# Side-chain changes in a minibinder against an AcrR-family regulator

The target is a DNA-binding transcriptional regulator of the AcrR family, from Bacillaceae.

Target sequence: MKEAIRDAAVRHFNAYGYEGVKMNRIAEELGIRKQSLSYHYASKSKLLTDTYANAMKEEVIFLEEFFCQAKSLEPKETLTQLLKETQQRYYKQPSVAFLQSMSFKAPLETSDLIISYYREYLHAFKQQIMNIANHPIITCTPDQLATSFITLFDGLVIQLVYENAESFHRSSQISFEIFWKGATYLE

Starting sequence of the minibinder: GALEYLRELAAEVDLKDDDAFKTVAGTMHSYFRAAIRNGASDEELKGMRELYRSFQRRYLEAKR

Computed backbone of the complex, before any changes:
């Protein structure tokens, strides 16, 4: 039941924003009474924070599984495949779009929780990129690789949230090529 | 610094222009992610989110 409620909540938060979501509309979509929904989630704020926590947990799991499976790839292919899957998942998985928007747009009373989850994600992401820096083709430090890639990755995600896939694709190609030249530069 | 700049940017935008709103919102979000990466305090991060929420509220009111 909670999973079905969270899935509907993701679609409603994506469609209407936090302010526009109404709990009775979620209950109606699921074919349950509002009292049944309220039993699981006493407020919209509680529904948001549980839904966000679940989406972030899934994103950390994705990250771990992606880099585990990518061990057989060269570092360049690993990073370009991650960018490709980021774009695809953003449009195909409502929880990913929800996560990327609500990390910033969520109401103030949820700030501590959301920031805490985002820091955990960022730590995991940084560790995965730093591990790639052990490969001989990488000539910059692990910190340089992770900092520069995550910086361009964040800018690209902003384009998905506020612009479109075409902007993401064009910027991704341009910025990654320059980044890669720097990351593999031989003096 | 960054929060002060963002406040000035938000104050000057035409809130009836949807593209201008999205551009400023995107700028705020970008600074927020940079602040987290650079180890900003919880208080500074909350300030950036407070600014966005105030800005969004003004935008929605302007569209009535």

All structures and binding outcomes described here are computer predictions rather than measurements.

## Step 1. F32W and L51A

The F32W/L51A variant is predicted to bind about as strongly as the starting design, which remains the incumbent, the best design so far. In the binder's second helix, Phe32 rests against target Phe104, and the larger tryptophan also reaches target Ser103. Position 51, in the third helix, has no lasting contact with the target as leucine or alanine. Binder Arg33 and Arg49 exchange some of their partners, which may offset the added aromatic surface.

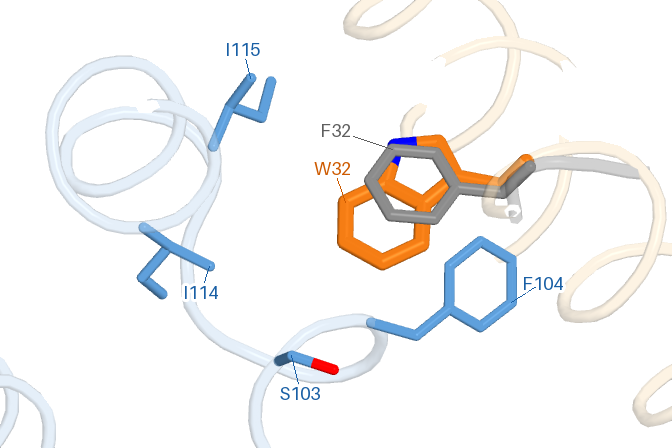
F32W beside target Ser103 and Phe104, with the old side chain in gray, the new one in orange and target residues in blue. Only one of the repeated predictions is pictured each time, with dashes for its possible hydrogen bonds; the text follows the consensus of the predictions, so the two can differ.

## Step 2. K22R and R37M

For K22R with R37M, the prediction is, in a word, worse, and neither is kept. Both lie in the binder's second helix. Lys22 only grazes target Tyr162, whereas arginine lies against it and hydrogen-bonds to its backbone. Methionine at 37 finds target Leu122 and Ile150, but gives up the arginine's contact with Thr151 and its salt bridge to Asp154. Losing that charge pair is a plausible cause, although binder Arg33 also loses contacts and the changes are not tested separately.

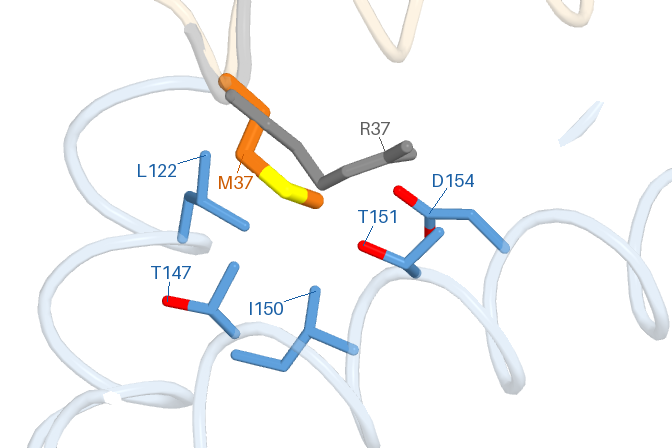
R37M among target Leu122, Ile150, Thr151 and Asp154.

## Step 3. A25I

In essence, A25I leaves predicted binding where it stands, and the incumbent is retained. Ala25, in the binder's second helix, scarcely reaches target Phe104 and Tyr162. Isoleucine is large enough to meet Tyr162, and binder Lys22 settles against the same residue. These additions bring no evident benefit, for reasons the contacts do not reveal.

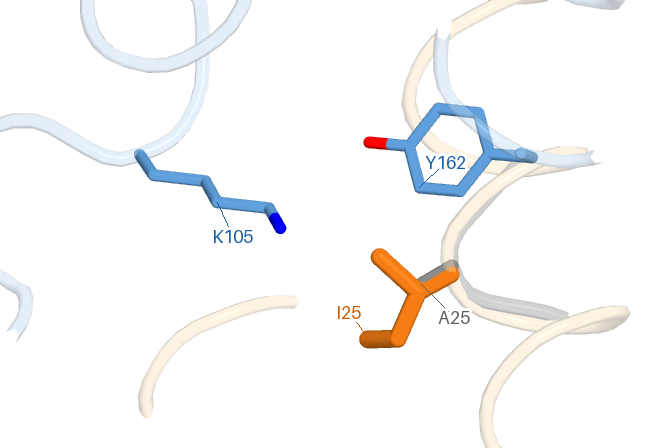
A25I near target Lys105 and Tyr162.

## Step 4. R33E

The computed effect of R33E is unfavorable for binding, and it is discarded. From the binder's second helix, Arg33 hydrogen-bonds to target Gln100 and Tyr118, touches Ile158 and forms a salt bridge with Asp154. Glutamate retains only the interactions with Tyr118 and brings a negative charge close to Asp154. Replacing attraction with repulsion probably outweighs the new contacts of binder Ile36 with target Arg119 and Leu122.

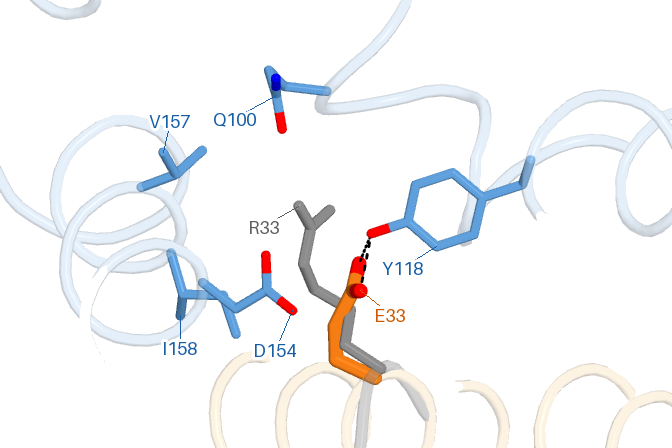
R33E with target Gln100, Tyr118, Asp154 and Ile158.

## Step 5. R33K and D42N

The model estimates that R33K with D42N strengthens binding, and this variant becomes the incumbent. Binder Lys33 preserves the salt bridge to target Asp154, the hydrogen bond to Tyr118 and the contact with Ile158, though not the bond to Gln100. In the binder's third helix, Asn42 replaces the aspartate's salt bridge to target Arg119 with a hydrogen bond. A neutral amide may suit a surface that also carries the acidic Asp112, but neither change can be credited alone.

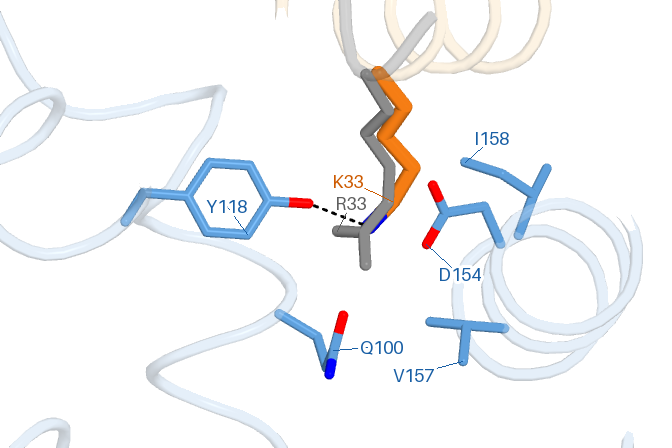
R33K with target Gln100, Tyr118, Asp154 and Ile158.

## Step 6. S41D and K46R

When S41D and K46R are introduced, predicted affinity holds, so the incumbent stays. The binder's loop position 41 only skims target Arg119 as either serine or aspartate, and the new charge forms no salt bridge. In the third helix, Lys46 now sits at the edge of contact with target Leu108 and Ser111. Arginine meets Ser111 and pairs with Asp112, yet this apparently complementary arrangement yields no net gain.

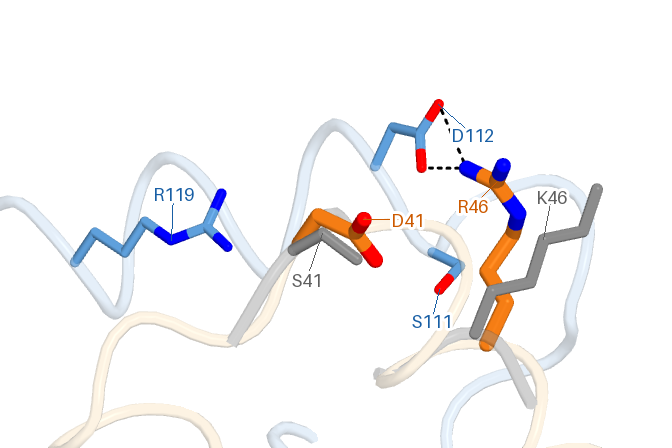
K46R and S41D with target Ser111, Asp112 and Arg119.

## Step 7. K46R

The variant carrying K46R alone is expected to bind as strongly as the incumbent, and it is not adopted. This time binder Arg46 leans against target Leu108 and makes no salt bridge to Asp112. Its shifting partners suggest a flexible side chain without a fixed site, at a position where lysine serves equally well.

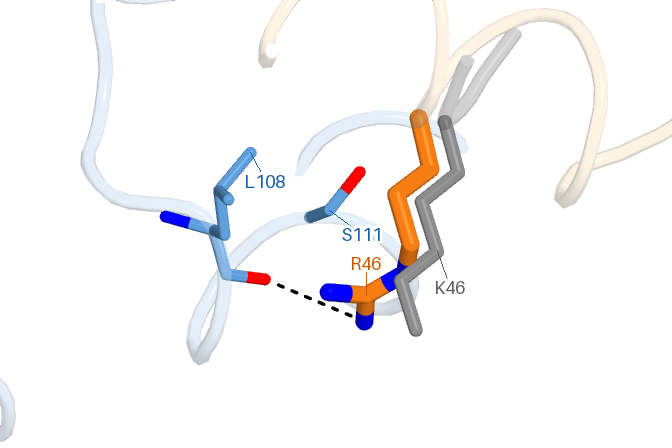
K46R near target Leu108 and Ser111.

## Step 8. A25V

The prediction for A25V is, put briefly, better, and valine is carried forward. It turns the binder alanine's marginal approach to target Tyr162 into a proper contact, while binder Arg37 sits closer against target Asp154. A compact branched side chain plausibly fills the space beside the aromatic ring. Isoleucine reaches the same tyrosine without benefit in step 3, however, so the difference may lie in finer fit or in the changed background; the contacts do not decide.

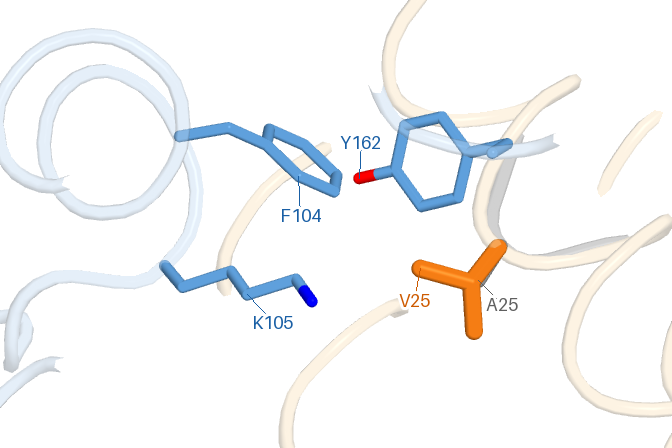
A25V beside target Phe104, Lys105 and Tyr162.

## Step 9. H29R and I36V

Taken together, H29R and I36V push predicted binding sharply downward, and both are rejected. In the incumbent's second helix, His29 nestles among target Phe104, Ile158 and Tyr162 and hydrogen-bonds to the tyrosine, while Ile36 covers target Tyr118 and Leu122. The variant cannot be placed reliably on the target, so its contacts are unknown. A long, charged arginine may fit poorly among those rings, and valine may fall short of the isoleucine's partners, but both explanations are conjecture.

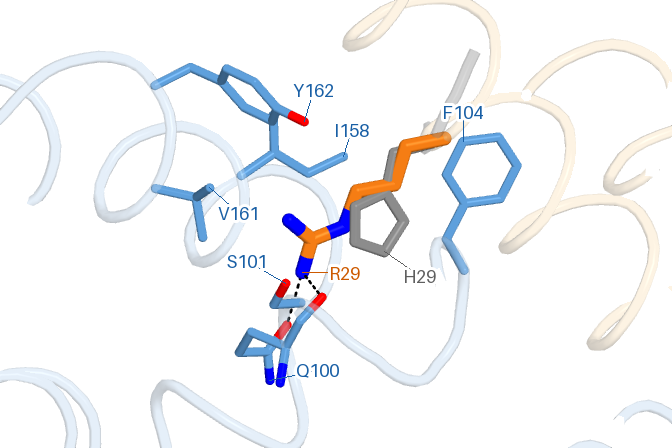
H29R with target Phe104, Ile158 and Tyr162.

## Step 10. K22G and M48K

For K22G with M48K, the computed effect on binding is neutral, and the incumbent is unchanged. Glycine removes the binder side chain that lies against target Tyr162. Position 48, in the third helix, is only marginally in touch with target Phe104 as methionine or lysine. Both positions seem peripheral, although compensation is possible: binder Ile36 gains a contact with target Arg119, and binder Arg37 a hydrogen bond to target Thr151.

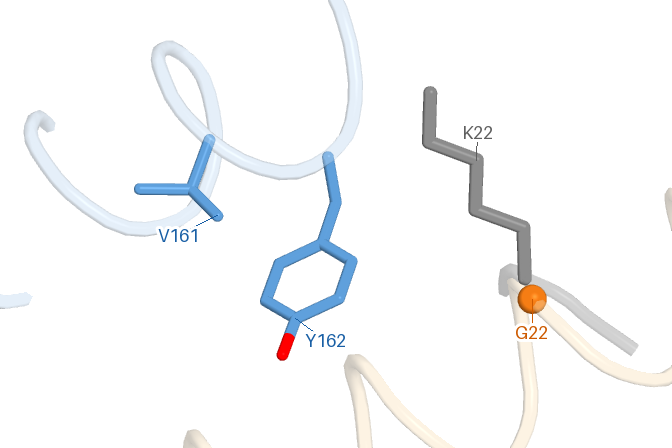
K22G near target Val161 and Tyr162.

## Step 11. N42D and Y52R

According to the model, N42D with Y52R greatly diminishes binding, and the pair is dropped. Binder Asp42 recovers its salt bridge to target Arg119 but sits close to the like-charged Asp112. In the third helix, Arg52 keeps the tyrosine's contacts with target Phe104 and Lys105 and adds a hydrogen bond to the Lys105 backbone, yet it replaces an aromatic ring with a positive charge beside a lysine. Binder Lys33 also loses its bond to target Tyr118, and binder Arg53 its salt bridge to target Glu19. The starting design tolerates Asp42, which casts some suspicion on Arg52 without isolating it.

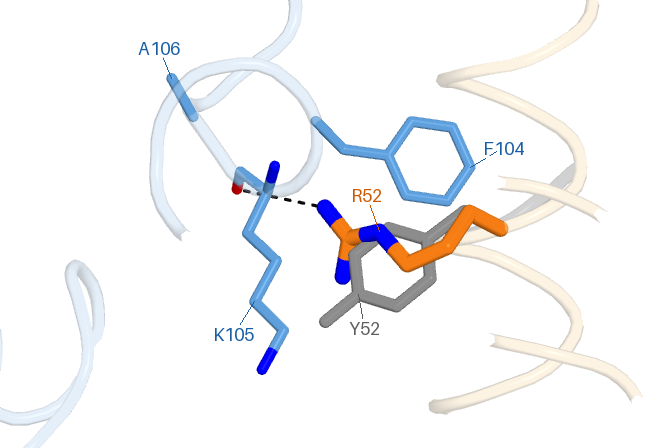
Y52R with target Phe104, Lys105 and Ala106.

## Step 12. K33Y and Y52F

With K33Y and Y52F in the binder, predicted affinity falls, and the incumbent stands. Binder Tyr33 lies against target Tyr118, Asp154 and Ile158 and hydrogen-bonds to Gln100, but the lysine's salt bridge to Asp154 and hydrogen bond to Tyr118 are gone. Binder Phe52 keeps the same partners as the tyrosine it replaces. Position 33 is therefore the likelier source, consistent with a preference there for a flexible, basic side chain.

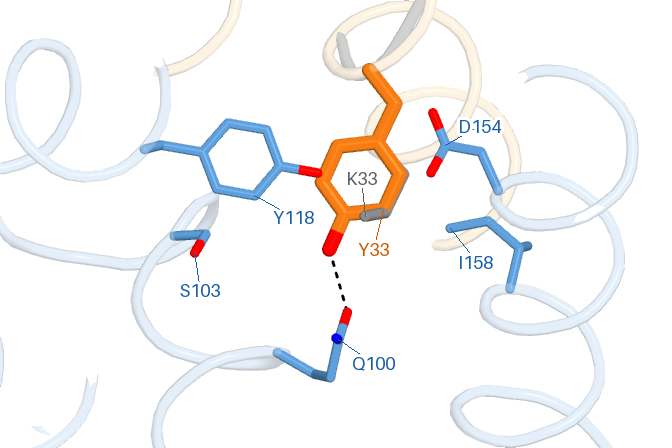
K33Y among target Gln100, Tyr118, Asp154 and Ile158.

## Step 13. S30E, R49D and Y52L

The S30E/R49D/Y52L variant is predicted to bind far less strongly, and it is set aside. No dependable bound structure emerges, so only the incumbent's contacts offer guidance. Binder Ser30, in the second helix, touches the hydrophobic target Ile158, an unpromising neighbor for glutamate. Binder Arg49, in the third, hydrogen-bonds to target Ser111 and to the backbone of Phe104 and Ala106; aspartate is short and cannot donate such bonds to backbone carbonyls. Leucine at 52 removes the ring beside target Phe104 and Lys105. Any of the three could contribute.

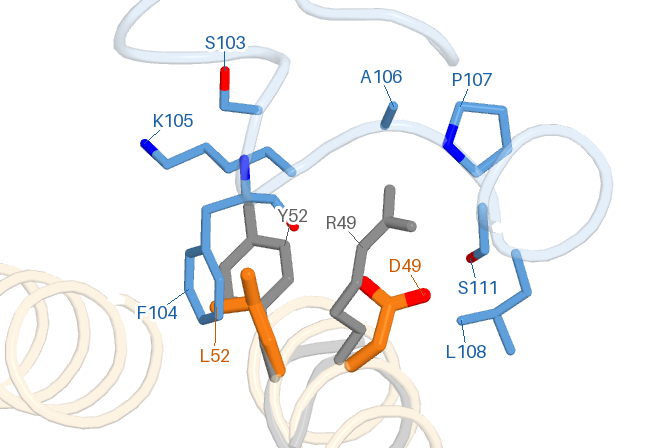
R49D and Y52L, laid onto the incumbent's pose, with target Phe104, Lys105, Ala106 and Ser111.

## Step 14. K22R, G26S and R53H

For K22R, G26S and R53H together, the one-word prediction is better, and all three enter the incumbent. Binder Arg22 again bonds to the backbone of target Tyr162, and Ser26, a helical turn away, meets that tyrosine where glycine hardly does. In the third helix, His53 gives up the arginine's salt bridge to target Glu19 and its contact with Pro107, but keeps Leu108 and hydrogen-bonds to the backbone of Lys105 and Ala106. A closer fit at either end of this group may account for the gain, which cannot be apportioned.

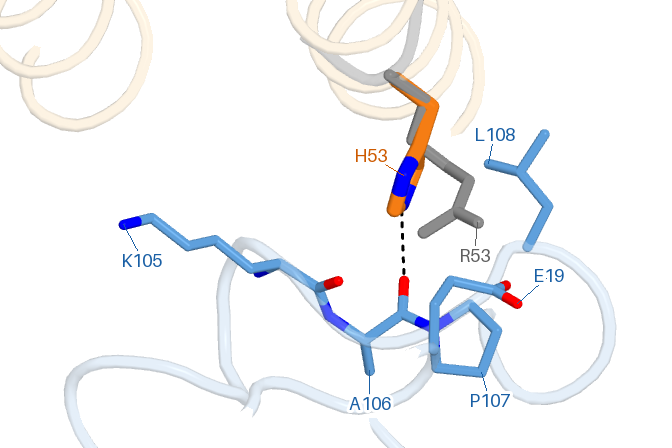
R53H with target Glu19, Lys105, Ala106, Pro107 and Leu108.

## Step 15. H29E

On balance, H29E moves predicted binding neither way, and histidine is retained. Binder Glu29 reproduces the contacts with target Phe104, Ile158 and Tyr162, including the hydrogen bond to the tyrosine. The site thus appears to accept a medium-sized hydrogen-bonding residue without requiring a ring. Binder Lys33 loses its salt bridge to target Asp154 at no apparent net cost, a caution against explaining any outcome by that bridge alone.

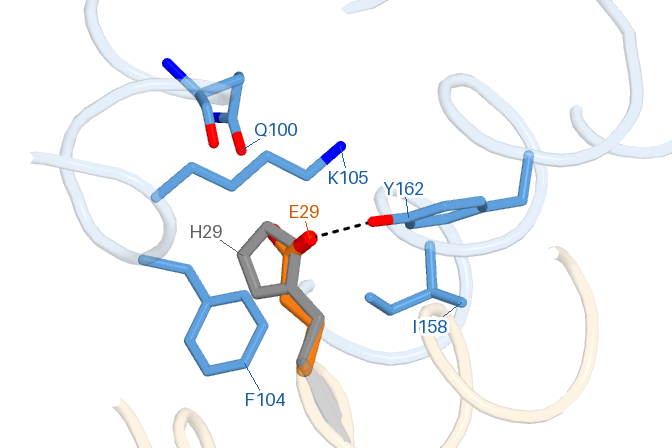
H29E among target Phe104, Ile158 and Tyr162.

## Step 16. F32L and R37L

The modelled effect of F32L with R37L is unfavorable for binding, and neither is carried forward. Binder Phe32 now spans target Phe104 and Tyr118, whereas leucine reaches only Phe104. Binder Leu37 touches target Leu122, Ile150 and Thr151 but cannot pair with Asp154. Nearby, binder Lys33 and Ile36 lose interactions too. The changes are confounded, but as in step 2, a hydrophobic replacement for Arg37 accompanies a predicted decline.

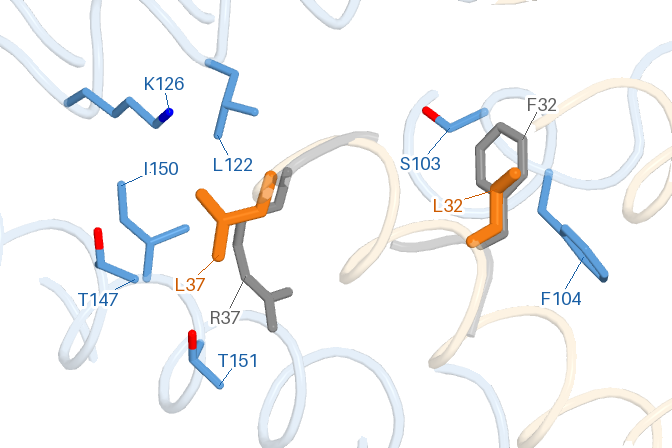
R37L and F32L with target Phe104, Leu122, Ile150 and Thr151.

## Step 17. F32W and R49Q

The model estimates that F32W with R49Q enhances binding, making this variant the incumbent. Binder Trp32 adds target Ser103 to the phenylalanine's contacts with Phe104 and Tyr118. Binder Gln49 keeps the hydrogen bonds to target Ser111 and the Phe104 backbone, and exchanges the backbone of Ala106 for that of Ser103, so donating bonds seems to matter more here than charge. Binder Asn42 gains contact with target Ile115 and a hydrogen bond to Asp112, with which binder Lys46 forms a salt bridge. Since F32W brings no gain alongside L51A in step 1, the benefit may depend on glutamine or on the changes accumulated since.

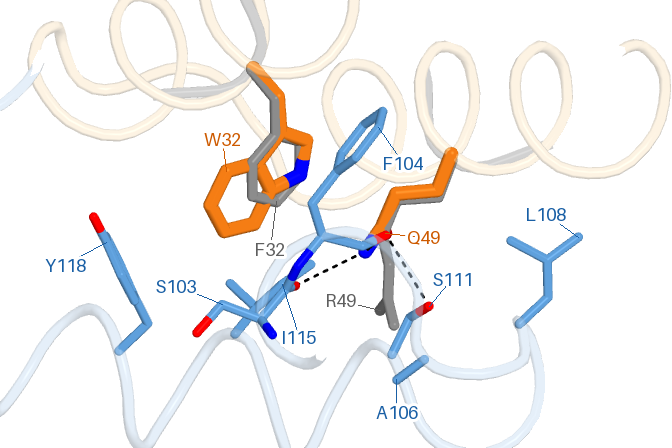
R49Q and F32W with target Ser103, Phe104, Ser111 and Tyr118.

## Step 18. R22M and A40S

When R22M and A40S are placed in the binder, predicted affinity is steady, and the incumbent is kept. Binder Met22 still lies against target Tyr162, and the arginine's hydrogen bond appears dispensable. Loop position 40 bonds to target Arg119 through its own backbone, which serine can do as well as alanine.

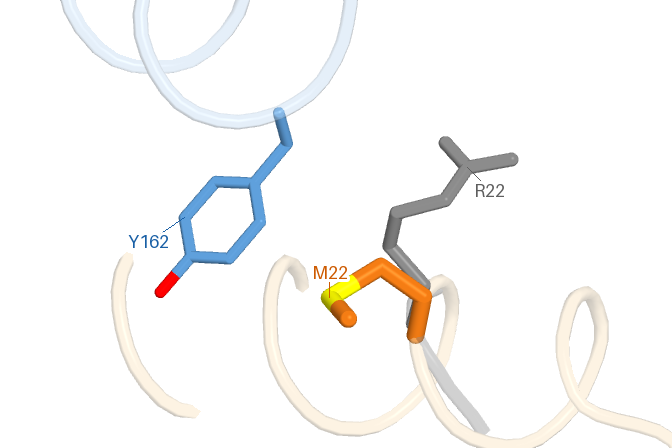
R22M beside target Tyr162.

## The final design and the target's preferences

The best design overall is that of step 17, carrying K22R, A25V, G26S, F32W, R33K, D42N, R49Q and R53H. Its interface is modelled with confidence, and it is predicted to bind far better than the starting design.

Final sequence: GALEYLRELAAEVDLKDDDAFRTVVSTMHSYWKAAIRNGASNEELKGMQELYHSFQRRYLEAKR

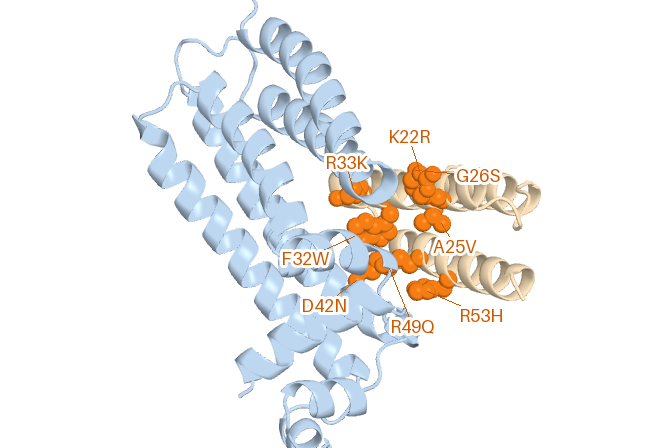
The final complex, with the target in pale blue, the binder in pale orange and side chains that differ from the start as orange spheres.

The predictions favor a binder whose second helix covers the target's aromatic residues: valine at 25 and a small serine at 26 against Tyr162, histidine or glutamate at 29 among Phe104, Ile158 and Tyr162, a large aromatic at 32 across Phe104 and Tyr118, and isoleucine at 36 against Tyr118 and Leu122. Basic residues at binder positions 33 and 37 suit target Asp154.

Along the third helix, the predictions favor polar side chains that donate hydrogen bonds: asparagine at 42 between target Asp112 and Arg119, glutamine at 49 for Ser111 and the backbone of Ser103 and Phe104, and histidine at 53 for the backbone of Lys105 and Ala106. Tyrosine at 52 remains against target Phe104 and Lys105. Binder positions 22, 40, 41, 46, 48 and 51 appear tolerant of the changes tried.

The predictions argue most directly against an acidic residue at binder position 33. With less certainty, because the changes come in combination, they also disfavor tyrosine at 33, hydrophobic residues at 37, arginine at 29, aspartate at 49, shrinking the side chains at 32 or 36, and removing the aromatic ring at 52.